User: The target is a DUF1801 domain-containing protein from Archaea: MAHEKMLYLWSLLVEQVKENSPRLRVKRDEVGDFRLTRKDGRSFCNVVAFRSHVSVFVLPSAYLPDLIPATLLARKSGVVTFKFGDEDDPLLPMVGEMIGRCYAARDLY

The starting minibinder is: NFNAGNSVKEGGTLKITIEEAKEVQVDVRAKIADIIRKGDDSPAAMKKLRKLKELLAMLDTLLAAQ

The predicted pose of the binder on its target:
Amino acid sequence: MAHEKMLYLWSLLVEQVKENSPRLRVKRDEVGDFRLTRKDGRSFCNVVAFRSHVSVFVLPSAYLPDLIPATLLARKSGVVTFKFGDEDDPLLPMVGEMIGRCYAARDLY
Amino acid sequence: NFNAGNSVKEGGTLKITIEEAKEVQVDVRAKIADIIRKGDDSPAAMKKLRKLKELLAMLDTLLAAQ
Repeated sequence: MAHEKMLYLWSLLVEQVKENSPRLRVKRDEVGDFRLTRKDGRSFCNVVAFRSHVSVFVLPSAYLPDLIPATLLARKSGVVTFKFGDEDDPLLPMVGEMIGRCYAARDLY
Repeated sequence: NFNAGNSVKEGGTLKITIEEAKEVQVDVRAKIADIIRKGDDSPAAMKKLRKLKELLAMLDTLLAAQ
């Protein structure tokens, strides 16, 4: 399994997150590990590469589950976690949609 | 659940070593060369090229810090 493929998938997901959450604090921005918080330090979204998948952790989605697009439920793997394995996954843009919704509600959790 | 915000609880995160970073750079450069060689100007190919170049820059920064 090529690290390059997971890091590329990771970069696509980081782009979706960045494009839809413009004014958050960057807690970590390392190869394979991107983390955003609100201004007060509470987690917002983490994008983390693993050997065979990339996980997107979205704390606001646990408190405000109505913001999760229904199609993304198929990728939900935990309370705050969405899992992706393929750079050609048609649901990658839906991550951007969810993040935009969560960003607009960022003070509500 | 506040603790969910710190919940990268999965072992086996892709923590890239210096040698792995060098190997990834070789692979990324090969993929960039392949896109260019094929002459693929589609928006998808151009986006992939941009993202791969950004990844190279991040890896360069990582390796330069060593």

Where do they meet?

Model: The binder's two helices lie against target H3, E4, L7, Y8, W10, S11 and E15, also reaching V31 and E87. A binder loop runs along target V48, A49 and F50. All structures and outcomes here are computed predictions, not laboratory measurements.

User: In what direction, if any, would changing the binder by D27E/L55M/L59E move predicted binding?

Model: Downward. The original residues touch target E4, L7 and V31, respectively, but the mutant cannot be placed reliably. A charge beside nonpolar V31 may be unfavorable, though no single change can be blamed.

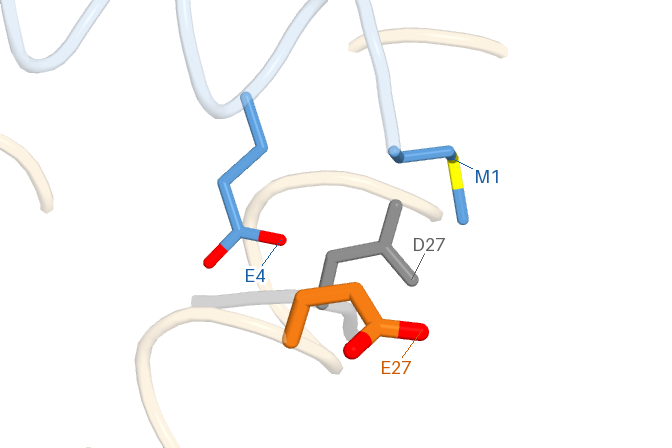
D27E near target M1 and E4, with the old side chain gray, the new one orange and target residues blue. Throughout, dashed lines are the polar contacts of just the one model drawn; the description keeps to bonds found in a majority of the models.

User: Briefly: E10F and predicted binding?

Model: Essentially no effect. Binder E10 touches target F50 and hydrogen-bonds to H53, whereas phenylalanine finds no lasting partner. The binder shifts and sheds other loop contacts, so the contacts don't explain the tie. The starting design stays.

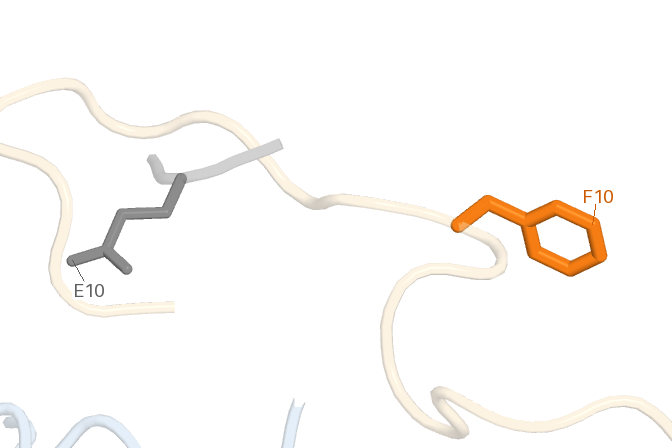
E10F, with the old binder overlaid on the new pose and no target residue close enough to draw.

User: Which direction does binding move with F2W/T13P/K51L?

Model: Sharply upward, by prediction. Binder F2 only grazes the target, while W2 rests on target L59, V79 and V80. Binder position 13 moves from target F50 to V48. Binder L51 gives up lysine's hydrogen bond to the target S11 backbone, keeps touching Y8, S11 and E15, and adds L12. Binder M58 also reaches target E30.

Leucine may suit that partly nonpolar helix face, and proline may stiffen the loop, but their effects aren't separated. This becomes the best design so far.

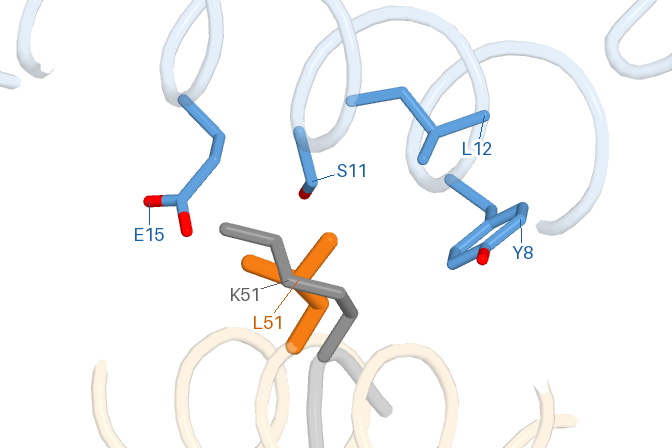
K51L beside target Y8, S11, L12 and E15.

User: Up, down, or flat: predicted binding after adding K48E to that design?

Model: Down, by a lot. Both side chains touch target Y8, but lysine's salt bridge to target E87 disappears. Glutamate probably turns attraction into repulsion, and the binder keeps K48.

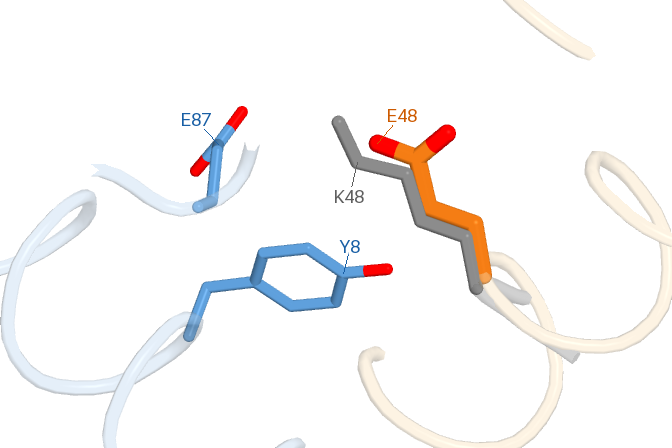
K48E beside target Y8 and E87.

User: Consider I16L. Does it raise, lower, or preserve predicted binding?

Model: Raises it. Isoleucine merely brushes target H3 and V31, while leucine settles against H3. Branching farther from the backbone may allow a closer fit. The best design so far now carries F2W/T13P/I16L/K51L.

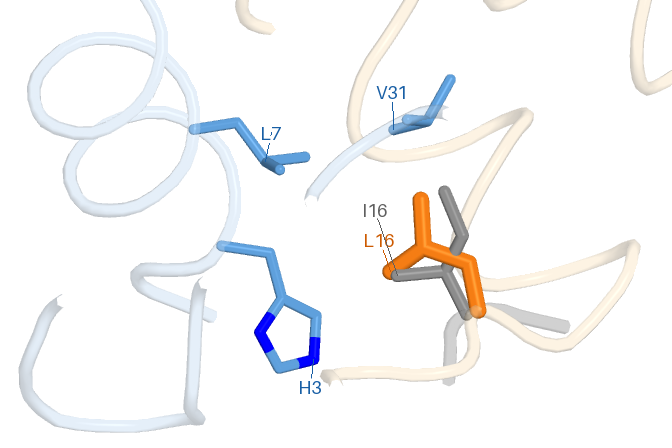
I16L near target H3, L7 and V31.

User: In what direction, if any, would E20S/K48W/L55V move predicted binding?

Model: Downward, so it is dropped. Serine loses binder E20's hydrogen bond to target H3 and salt bridge to R51. Tryptophan spreads over target E4, K5, Y8 and E87 but loses the E87 salt bridge. Valine hardly reaches target L7, leucine's partner, and neighboring contacts rearrange. The added bulk apparently cannot repay these losses, whose separate costs are unknown.

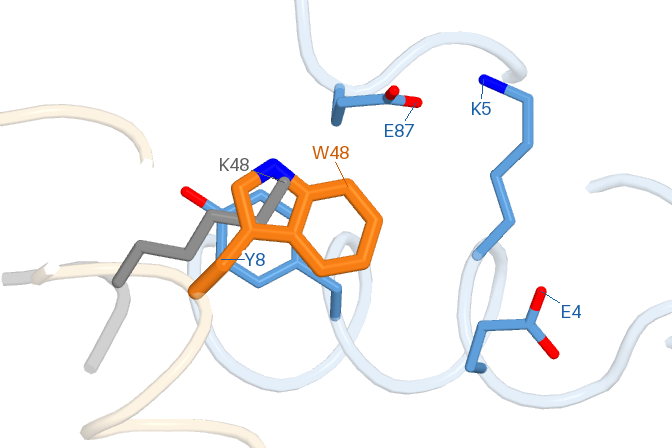
K48W beside target E4, K5, Y8 and E87.

User: Briefly: V24E and predicted binding?

Model: Impairs it severely. Glutamate keeps valine's contacts with target H3, E4 and L7, even adding a hydrogen bond to the E4 backbone. The likely cost is partly burying a negative charge beside acidic E4 and nonpolar L7. Valine stays.

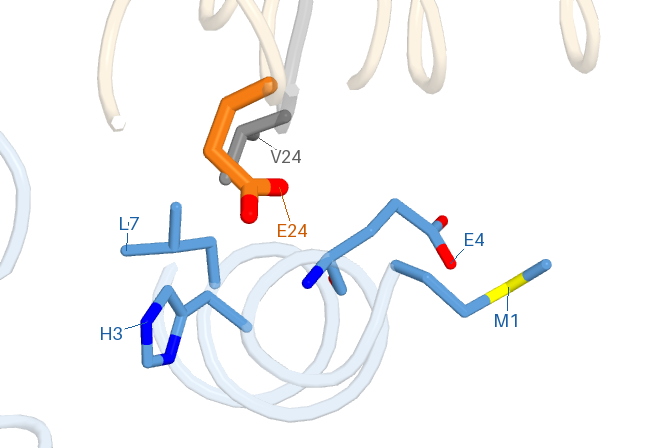
V24E near target M1, H3, E4 and L7.

User: Which direction does predicted binding move with D27A?

Model: Nowhere; it stays about flat. Alanine touches target E4 as aspartate does, suggesting the acid group is dispensable. A tie leaves the best design so far unchanged.

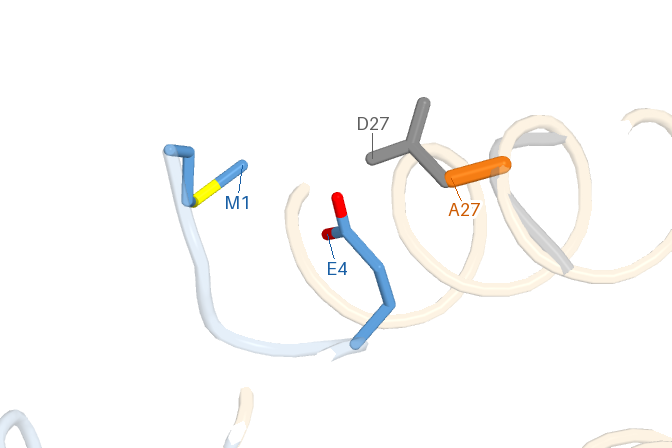
D27A near target M1 and E4.

User: Up, down, or flat: binding after I36E?

Model: Flat, as modelled. Neither residue holds a target contact, and binder V24 loses touch with target H3 at no evident cost.

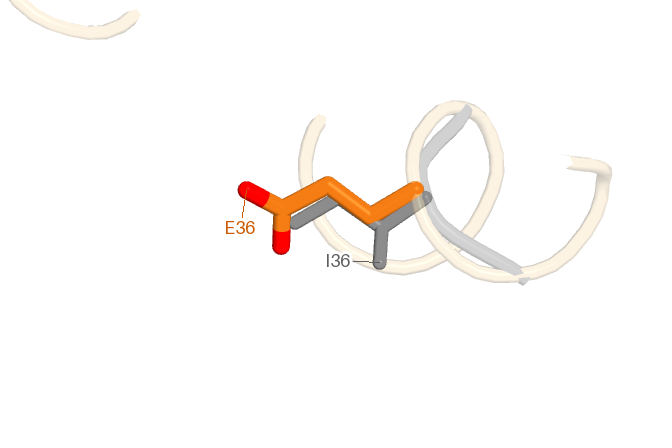
I36E, with no target residue near enough to show.

User: Consider L14E. Does it raise, lower, or preserve predicted binding?

Model: Lowers it greatly. Binder L14 nestles among target H3, L7, A49, F50 and R51, with a backbone hydrogen bond to A49. Glutamate retains only R51, forming a salt bridge, and binder M58 loses target D29. One charge pair seems a poor substitute for a nonpolar anchor, so leucine stays.

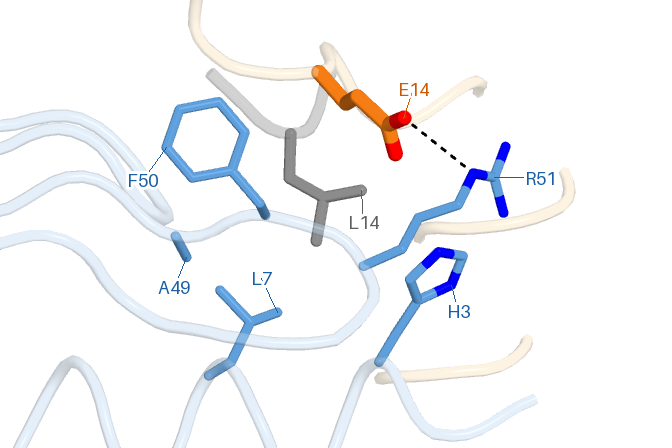
L14E with target H3, L7, A49, F50 and R51.

User: In what direction, if any, would V26A move predicted binding?

Model: No direction; it stays put. This first-helix position has no stable target partner before or after. Binder M58 again loses target D29, suggesting that contact matters little.

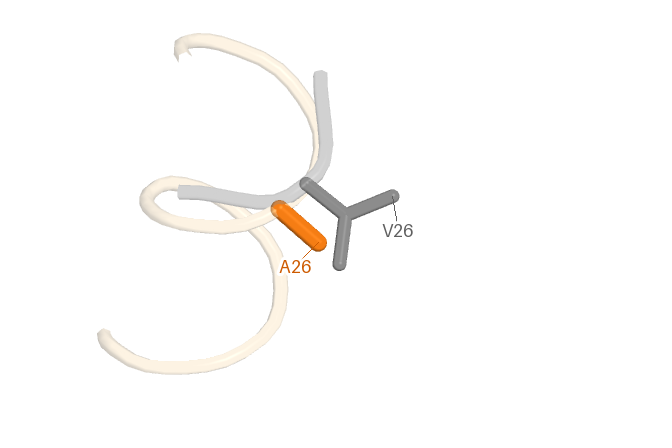
V26A, with no target residue within drawing range.

User: Briefly: D27A/I36E/D60E and binding?

Model: No appreciable effect is predicted. Binder position 27 still touches target E4, while positions 36 and 60 engage nothing consistently either way.

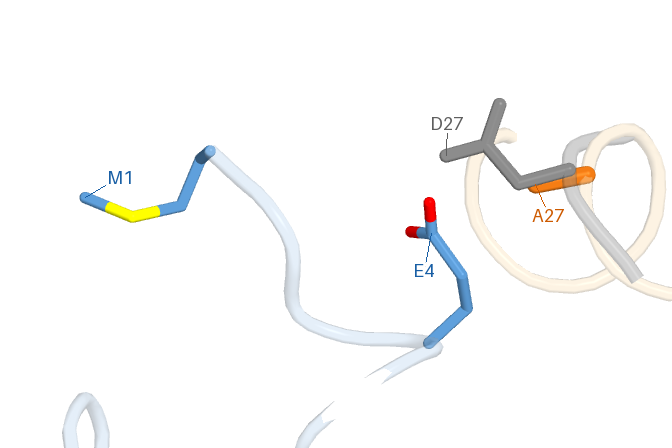
D27A from the combined mutant, near target M1 and E4.

User: Which direction does predicted binding move with Q25R?

Model: Nowhere much. Neither glutamine nor arginine steadily reaches the target from this first-helix position, so the new charge presumably lacks a partner.

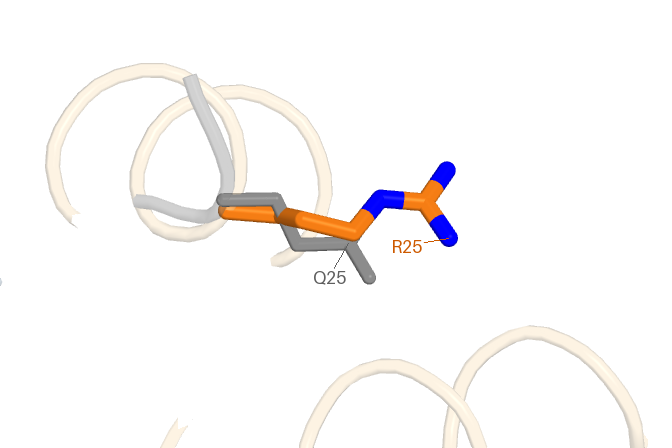
Q25R, with no target residue close enough to draw.

User: Up, down, or flat: predicted binding after the reversal W2F?

Model: Flat. In the best design so far, binder W2 no longer has a persistent contact. Phenylalanine lies against target N46, F57, L59 and V80, while binder V24 loses target H3. The tie hints that the earlier gain owes more to T13P, K51L or both. Tryptophan is retained.

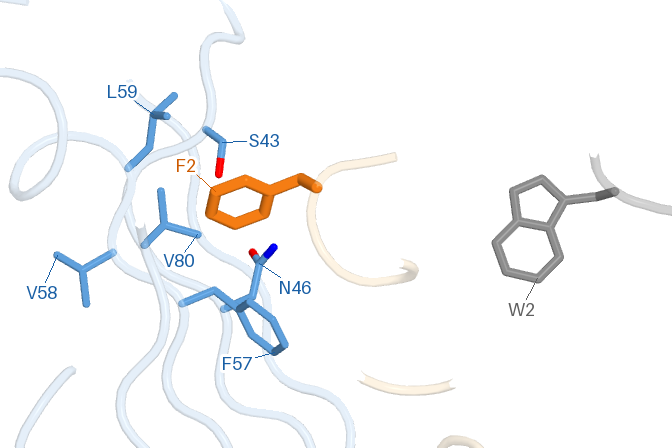
W2F near target N46, F57, L59 and V80, with the old binder overlaid on the new pose.

User: Consider V8T. Does it raise, lower, or preserve predicted binding?

Model: Preserves it. Binder V8 touches target R35, F57 and V48 in the starting design, but by now this loop position has no regular partner, and threonine adds none.

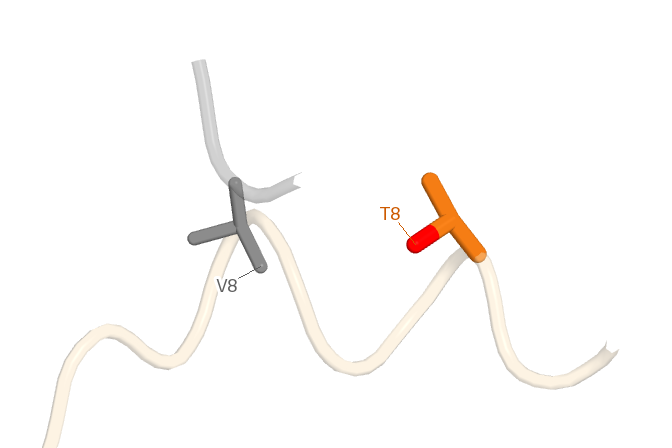
V8T, with the old binder overlaid on the new pose and no target residue near enough to show.

User: In what direction, if any, would L55T move predicted binding?

Model: Downward. Leucine rests against target L7, whereas threonine only skims S11. Binder V24 and L62 also lose target L7 and V31, respectively, though binder E23 gains target M1. Threonine is probably too short and polar for this patch, so leucine stays.

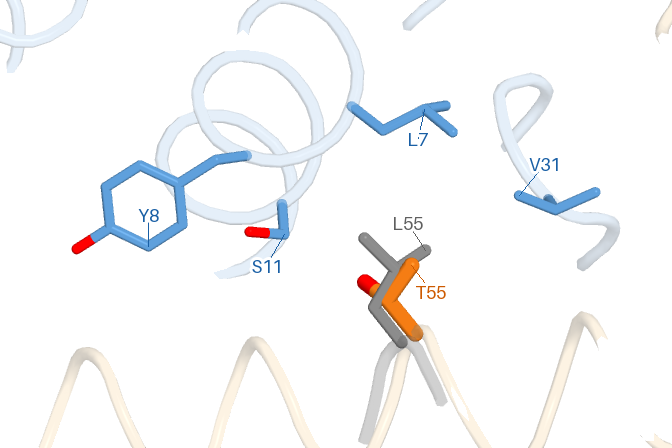
L55T near target L7, Y8, S11 and V31.

User: Briefly: V24T and predicted binding?

Model: Little effect, although threonine touches target H3, E4 and L7 more lightly than valine. A similarly sized, uncharged polar residue is tolerated, suggesting that glutamate's problem here is charge or length.

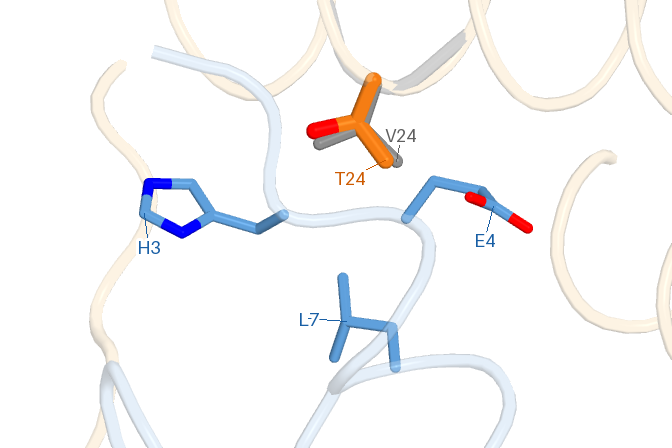
V24T near target H3, E4 and L7.

User: Which design is best overall?

Model: F2W/T13P/I16L/K51L, with a confidently modelled interface and far better predicted binding than the start: NWNAGNSVKEGGPLKLTIEEAKEVQVDVRAKIADIIRKGDDSPAAMKKLRLLKELLAMLDTLLAAQ

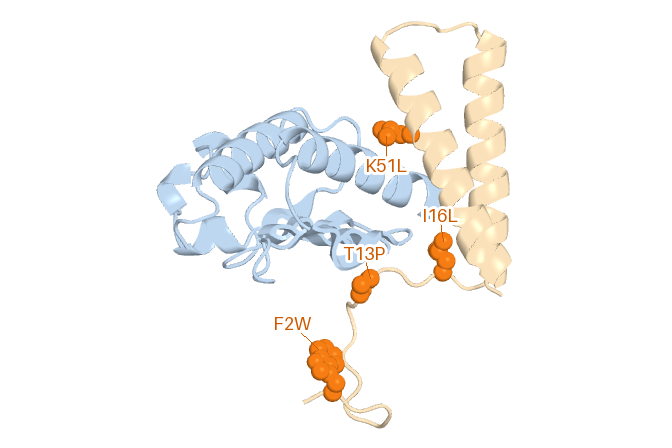
The final complex, with the target pale blue, the binder pale orange and the side chains of F2W/T13P/I16L/K51L as orange spheres.

User: What does this target want from a binder?

Model: The predictions favor nonpolar packing flanked by complementary charges. In the binder loop, they favor L14 between target L7 and F50, and L16 against target H3. On the second helix, they favor binder L55 against target L7 and a positive K48 opposite target E87.

Binder P13 on target V48 and binder L51 by target Y8 and L12 are supported only jointly. Binder E20 pairs with target R51, binder K47 and R50 with target E15, and binder M58, L59 and L62 cover target V31, though none is tested alone.

Binder position 24 accepts a small, uncharged side chain, and the changes tried singly at 2, 8, 10, 25, 26, 27 and 36 make little predicted difference. The predictions argue against glutamate at binder positions 14, 24 and 48, and against a short, polar side chain at 55.